Q: The target is a PadR family transcriptional regulator from Phycisphaerae.

Target sequence: MPRVNRTRFAVLGMLVAGPRSGYDLKQAFDEQIRHFWSESLGQIYPTLHRLRDEKLVSARTQRRPGRPERTVYTITARGRAAFEAWLTEPAAPSTVRNELLLKIFFGTEMSPEHVLEHIERHEASQRELRDLYTLFAREIDERPATAERRLYWKLALSSGRHINRARLAWCREAKAMIREQLAPARSDAR

Starting minibinder: NDLEGVQSAFLLLLAWFQENFKRKEEADGDDDEEEELEAEERRLRRLLRAARRVARSIERNQRQ

A: Every structure and effect on binding here comes from a prediction model, so each is presumably a reasonable guess, but none is a measurement.

Q: What happens when the binder's tryptophan 16 goes to lysine and leucine 48 to histidine?

A: The design ranks far lower, and the starting sequence remains the incumbent. In the first helix, Trp16 lies against the target's Phe136, Glu139, Ile140, Arg143 and Trp153; in the second, Leu48 touches the target's Glu31. The variant cannot be placed reliably. Lysine probably substitutes poorly for a broad ring on that partly hydrophobic patch, though either replacement could be responsible.

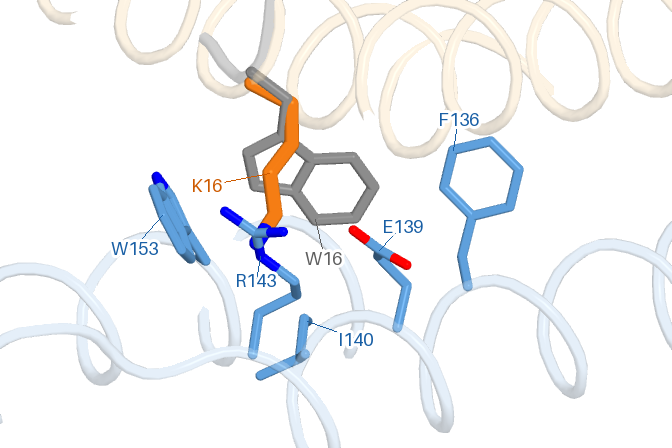
Tryptophan 16 to lysine near Phe136, Ile140 and Trp153, with the old side chain gray, the new one orange and target residues blue. Each close-up shows one of several predicted models, with close polar atoms joined by dashes; the description keeps to bonds found in a majority of the models.

Q: What about glutamine 18 to methionine with leucine 47 to isoleucine?

A: That pair ranks lower. Binder Met18 still touches the target's Met14 but cannot make glutamine's hydrogen bonds to that residue's backbone and to Arg20. Binder Ile47 keeps the target's Phe136 and Glu139 while losing Leu135. Both losses may matter.

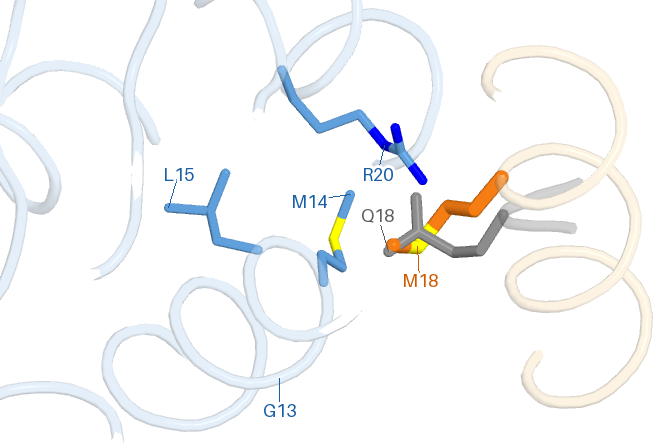
Glutamine 18 to methionine, with the target's Met14 and Arg20.

Q: And phenylalanine 21 to lysine with lysine 22 to aspartate?

A: This ranks higher and becomes the incumbent. Late in the first helix, Phe21 rests on the target's Arg20, while Lys22 only grazes its Ala17. The new Lys21 forms a salt bridge with the target's Asp24 and a hydrogen bond with Gln27, and binder Asp22 pairs with Arg20. Matching the charges of this polar patch plausibly explains the gain.

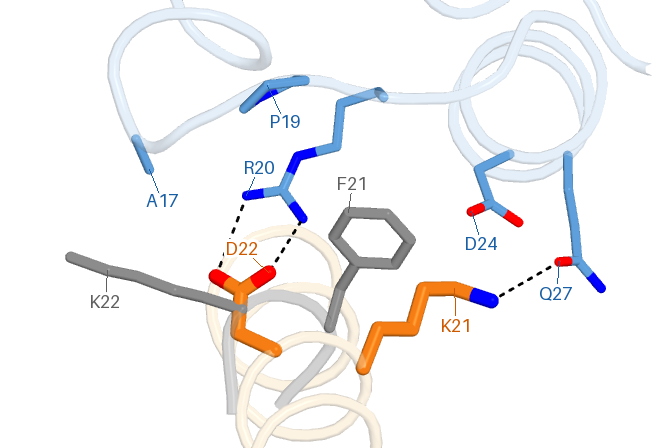
Phenylalanine 21 to lysine and lysine 22 to aspartate, with the target's Arg20, Asp24 and Gln27.

Q: How does serine 8 to isoleucine fare?

A: It ranks level with the incumbent, which stays. Ser8, in the first helix, hydrogen-bonds to the backbone of the target's Ala156 and touches Leu157. Isoleucine exchanges that bond for packing against Tyr133, Ala156 and Leu157, apparently an even trade.

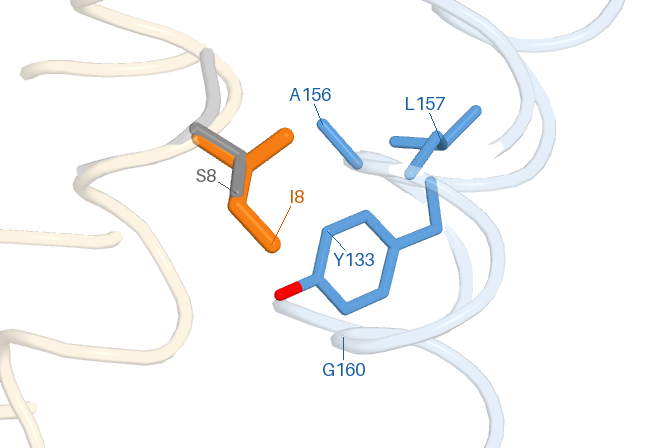
Serine 8 to isoleucine, with the target's Tyr133, Ala156 and Leu157.

Q: And serine 8 to proline?

A: Proline ranks higher and is carried forward. It too gives up the hydrogen bond and sits against the target's Ala156 and Leu157. Since isoleucine reaches both without a gain, contacts alone do not explain this. Proline's compact shape or rigid backbone may suit the site.

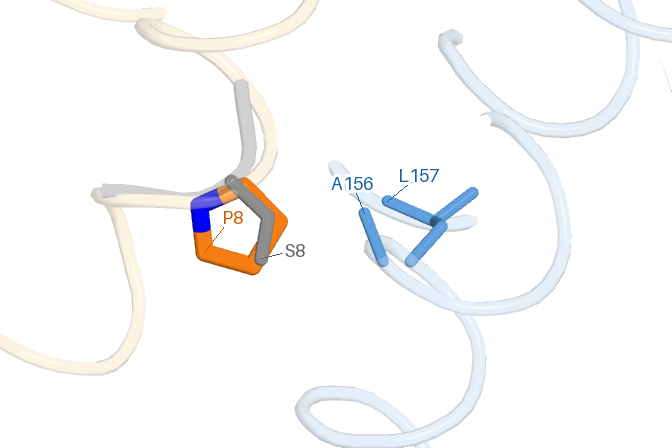
Serine 8 to proline, with the target's Ala156 and Leu157.

Q: What do leucine 44 to tryptophan and asparagine 61 to glutamine do?

A: The ranking holds steady, and neither is kept. In the second helix, Leu44 hardly reaches the target's Arg143, whereas tryptophan lies against its Gln32. Binder Gln61 stays on the target's Arg121 but loses asparagine's hydrogen bond to Ser125. The effects may cancel, or both be small.

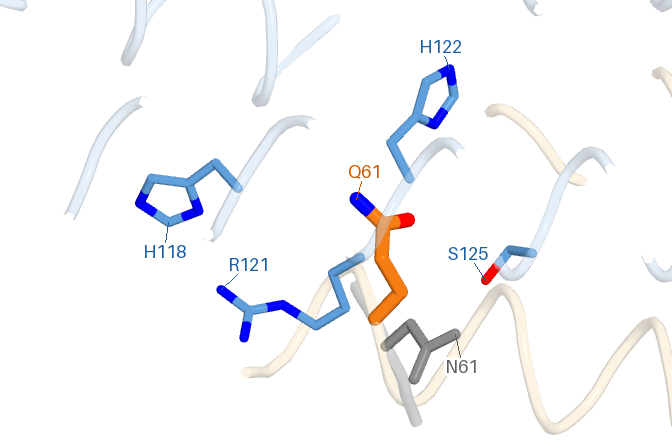
Asparagine 61 to glutamine, with the target's Arg121 and Ser125.

Q: Suppose valine 6 goes to histidine and phenylalanine 10 to arginine?

A: The result ranks lower. Binder Val6 only brushes the target's Leu129, while histidine touches Phe36 and hydrogen-bonds to its backbone. Binder Phe10 lies against the target's Gln32, His35 and Phe36, but arginine keeps only Phe36 of these and adds Trp37. Binder Gln7 and Leu14 also stop packing against Phe36, suggesting a poorer fit around that ring.

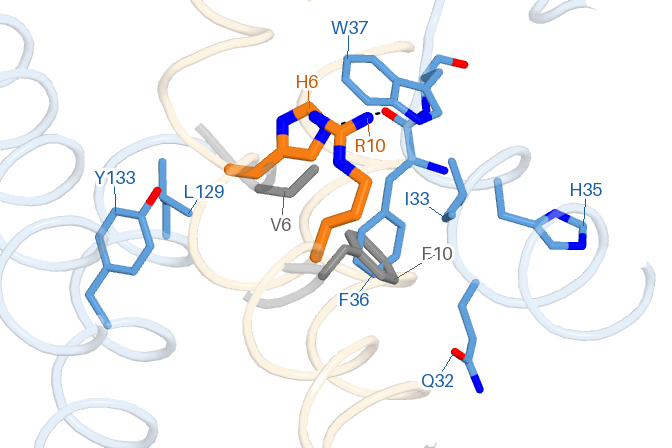
Phenylalanine 10 to arginine and valine 6 to histidine, with the target's His35, Phe36 and Trp37.

Q: What comes of leucine 13 to phenylalanine with leucine 44 to phenylalanine?

A: It ranks far lower. Binder residue 13 moves from the target's Phe136 to Glu139, and binder Phe44 settles against Arg143. The whole binder shifts, pulling its Pro8, Phe10 and Leu11 off the target's Leu157, His35 and Phe36, respectively. As tryptophan is tolerated at 44, crowding at 13 is the likelier cause.

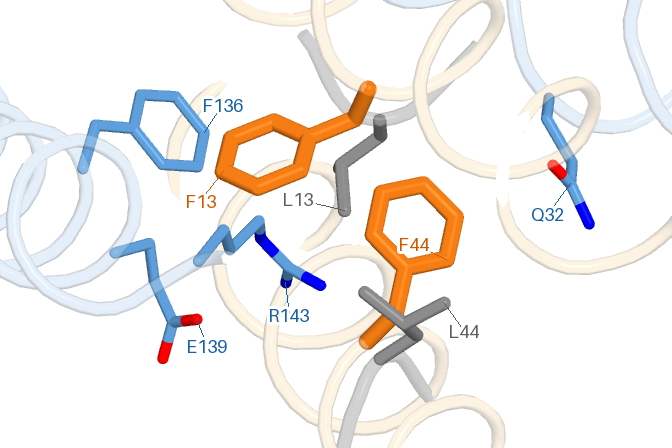
Leucine 13 to phenylalanine and leucine 44 to phenylalanine, with the target's Phe136, Glu139 and Arg143.

Q: How about asparagine 1 to serine and aspartate 2 to serine?

A: The rank is essentially unchanged, so the incumbent stands. The binder's first residue only skims the target around Arg97 in either form. Binder Ser2 loses aspartate's hydrogen bond to the target's His122, which appears dispensable.

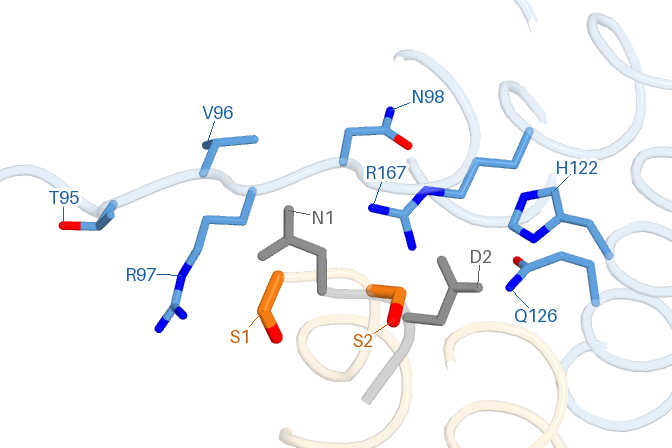
Asparagine 1 to serine and aspartate 2 to serine, with the target's Arg97, His122 and Arg167.

Q: And glutamate 40 to tryptophan with arginine 45 to lysine?

A: These also rank about even and are dropped. The second helix loses salt bridges from Glu40 to the target's Arg143 and from Arg45 to its Glu31. Binder Lys45 finds no lasting partner, but Trp40 rests on the target's Arg143 and Pro144, perhaps compensating.

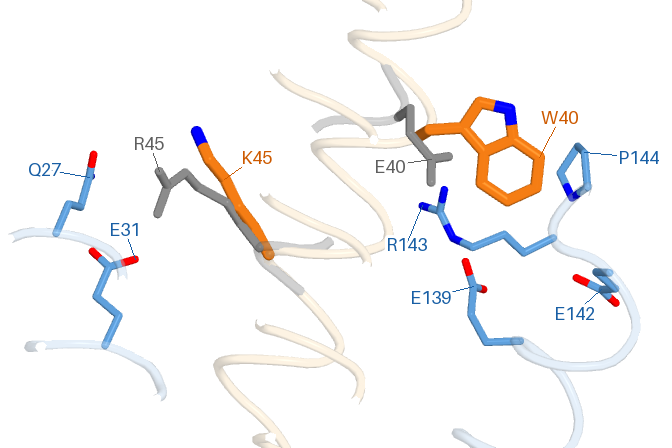
Glutamate 40 to tryptophan and arginine 45 to lysine, with the target's Glu31, Arg143 and Pro144.

Q: What follows from phenylalanine 10 to tyrosine and glutamate 40 to aspartate?

A: The pair ranks higher, giving a new incumbent. Binder Tyr10 keeps the ring's contacts with the target's Gln32, His35 and Phe36. Binder Asp40 retains the salt bridge to the target's Arg143, though it sits near the like-charged Glu139. A hydroxyl may suit the partly polar surroundings of position 10, but the contacts reveal no clear cause, and neither replacement can take sole credit.

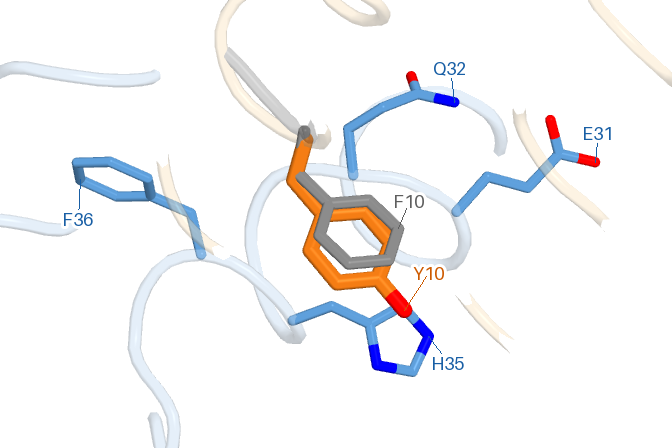
Phenylalanine 10 to tyrosine, with the target's Gln32, His35 and Phe36.

Q: What does leucine 12 to tyrosine do?

A: This single replacement ranks far lower. Binder Leu12 nestles against the target's Phe136, Ile140 and Trp153. Tyrosine keeps these and adds a hydrogen bond to Glu139, but binder Trp16 loses both Phe136 and Glu139. The larger ring seems to displace its neighbor, costing more than the new bond returns.

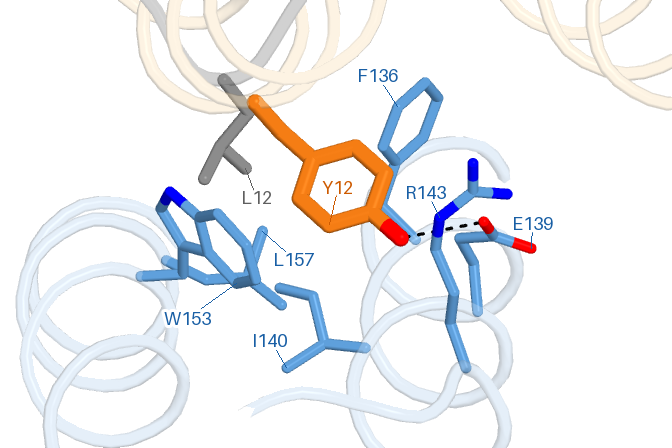
Leucine 12 to tyrosine, with the target's Phe136, Glu139, Ile140 and Trp153.

Q: And aspartate 2 to proline with aspartate 40 to leucine?

A: Together they rank lower. In the incumbent, Asp2 engages the target's His122 and Arg167, and Asp40 its Arg143. Neither new side chain holds a steady contact. Earlier rounds tolerate losing the acid at either position, so the cost may come from losing both, or from these particular substitutes.

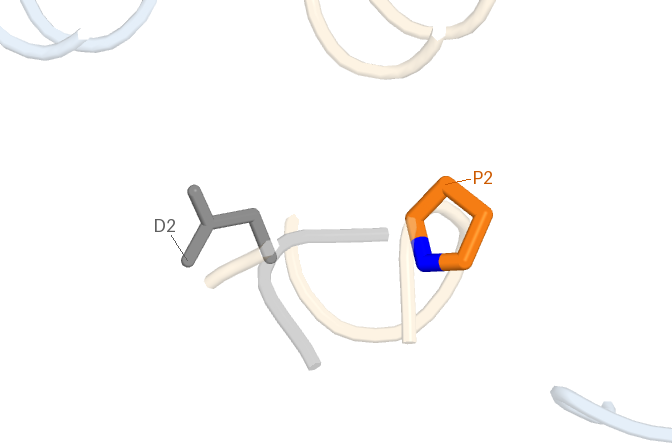
Aspartate 2 to proline, with the old binder overlaid on the new pose and no target residue near enough to draw.

Q: Where do leucine 11 to isoleucine and leucine 47 to phenylalanine land?

A: They rank below the incumbent. Binder Ile11 still touches the target's Phe36, and binder Phe47 still meets Leu135, Phe136 and Glu139. Farther along the second helix, however, Val54 loses the target's Leu132, and Ser57 its hydrogen bond to Glu128. The altered shapes may seat that helix less well.

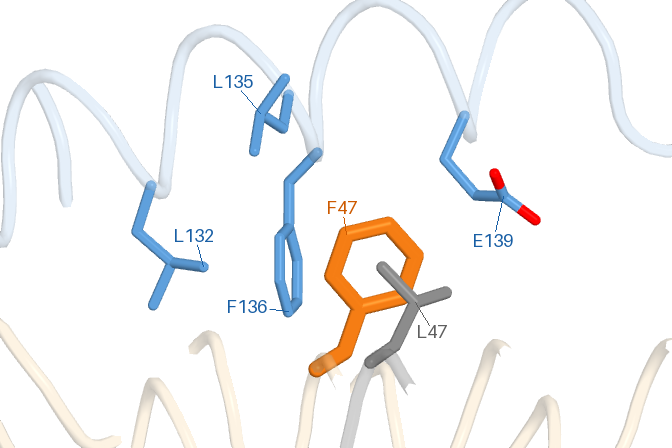
Leucine 47 to phenylalanine, with the target's Leu135, Phe136 and Glu139.

Q: What about leucine 13 to tyrosine with tryptophan 16 to phenylalanine?

A: This design ranks lower. Binder Tyr13 scarcely meets the target's Phe136, which leucine packs against, and the smaller Phe16 no longer reaches the target's Ile140. Both plausibly loosen the fit on this hydrophobic patch.

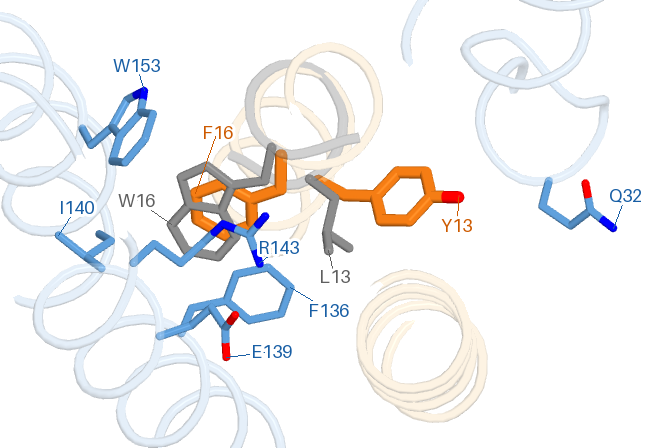
Tryptophan 16 to phenylalanine and leucine 13 to tyrosine, with the target's Phe136, Ile140 and Trp153.

Q: And leucine 13 to valine with isoleucine 58 to glutamate?

A: The combination ranks lower. Binder Val13 still touches the target's Phe136, though valine generally favors helices less than leucine does. Binder residue 58 trades packing on the target's Leu129 for a hydrogen bond to Ser125, which may not repay the lost hydrophobic contact.

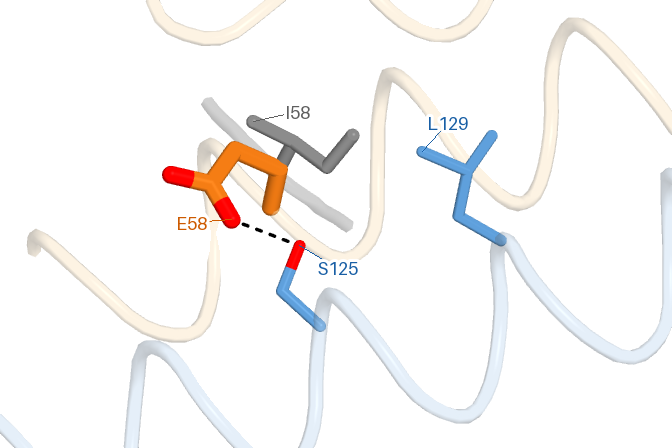
Isoleucine 58 to glutamate, with the target's Ser125 and Leu129.

Q: How do leucine 11 to methionine and leucine 14 to glutamate compare?

A: They rank lower than the incumbent. Binder Met11 slips off the target's Phe36. Binder Glu14 gains a salt bridge to the target's Arg20 but abandons leucine's packing on Met14, Gln32 and Ile33. The new charge pair apparently cannot replace that nonpolar fit.

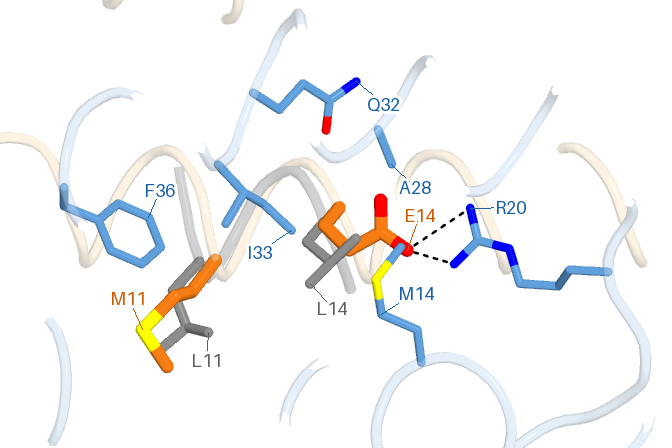
Leucine 14 to glutamate and leucine 11 to methionine, with the target's Met14, Arg20, Ile33 and Phe36.

Q: Which design is best overall?

A: The incumbent from round 11 ranks far higher than the start and has a confidently predicted interface. It carries serine 8 to proline, phenylalanine 10 to tyrosine, phenylalanine 21 to lysine, lysine 22 to aspartate and glutamate 40 to aspartate.

Final sequence: NDLEGVQPAYLLLLAWFQENKDRKEEADGDDDEEEELEADERRLRRLLRAARRVARSIERNQRQ

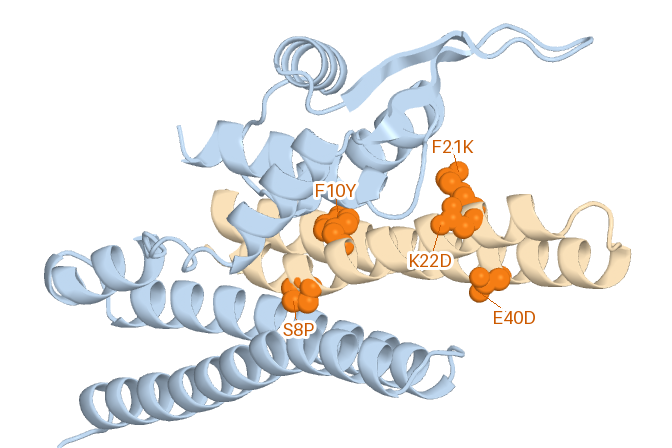
The whole final complex, with the target pale blue, the binder pale orange and side chains that differ from the start as orange spheres.

Q: What does this target want from a binder?

A: The predictions favor a closely fitted, mostly hydrophobic first helix. Binder Leu12, Leu13 and Trp16 cover the target's patch of Phe136, Ile140 and Trp153, with Pro8 against its Leu157. Binder Tyr10, Leu11 and Leu14 cover the target's stretch from Gln32 to Phe36. On the second helix, Leu47 and Ile58 seem worth keeping for the target's Phe136 and Leu129.

At the edge, they favor complementary polar groups: binder Gln18 and Asp22 for the target's Arg20, and binder Lys21 for its Asp24. Binder positions 1, 2, 40, 44, 45 and 61 accept some variation.

They disfavor tyrosine at binder position 12 most clearly. With less certainty, since those replacements come in pairs, they also disfavor rings at 13 and charges at 10, 14, 16 or 58. In these models, an added hydrogen bond or salt bridge does not appear to make up for disturbed hydrophobic packing.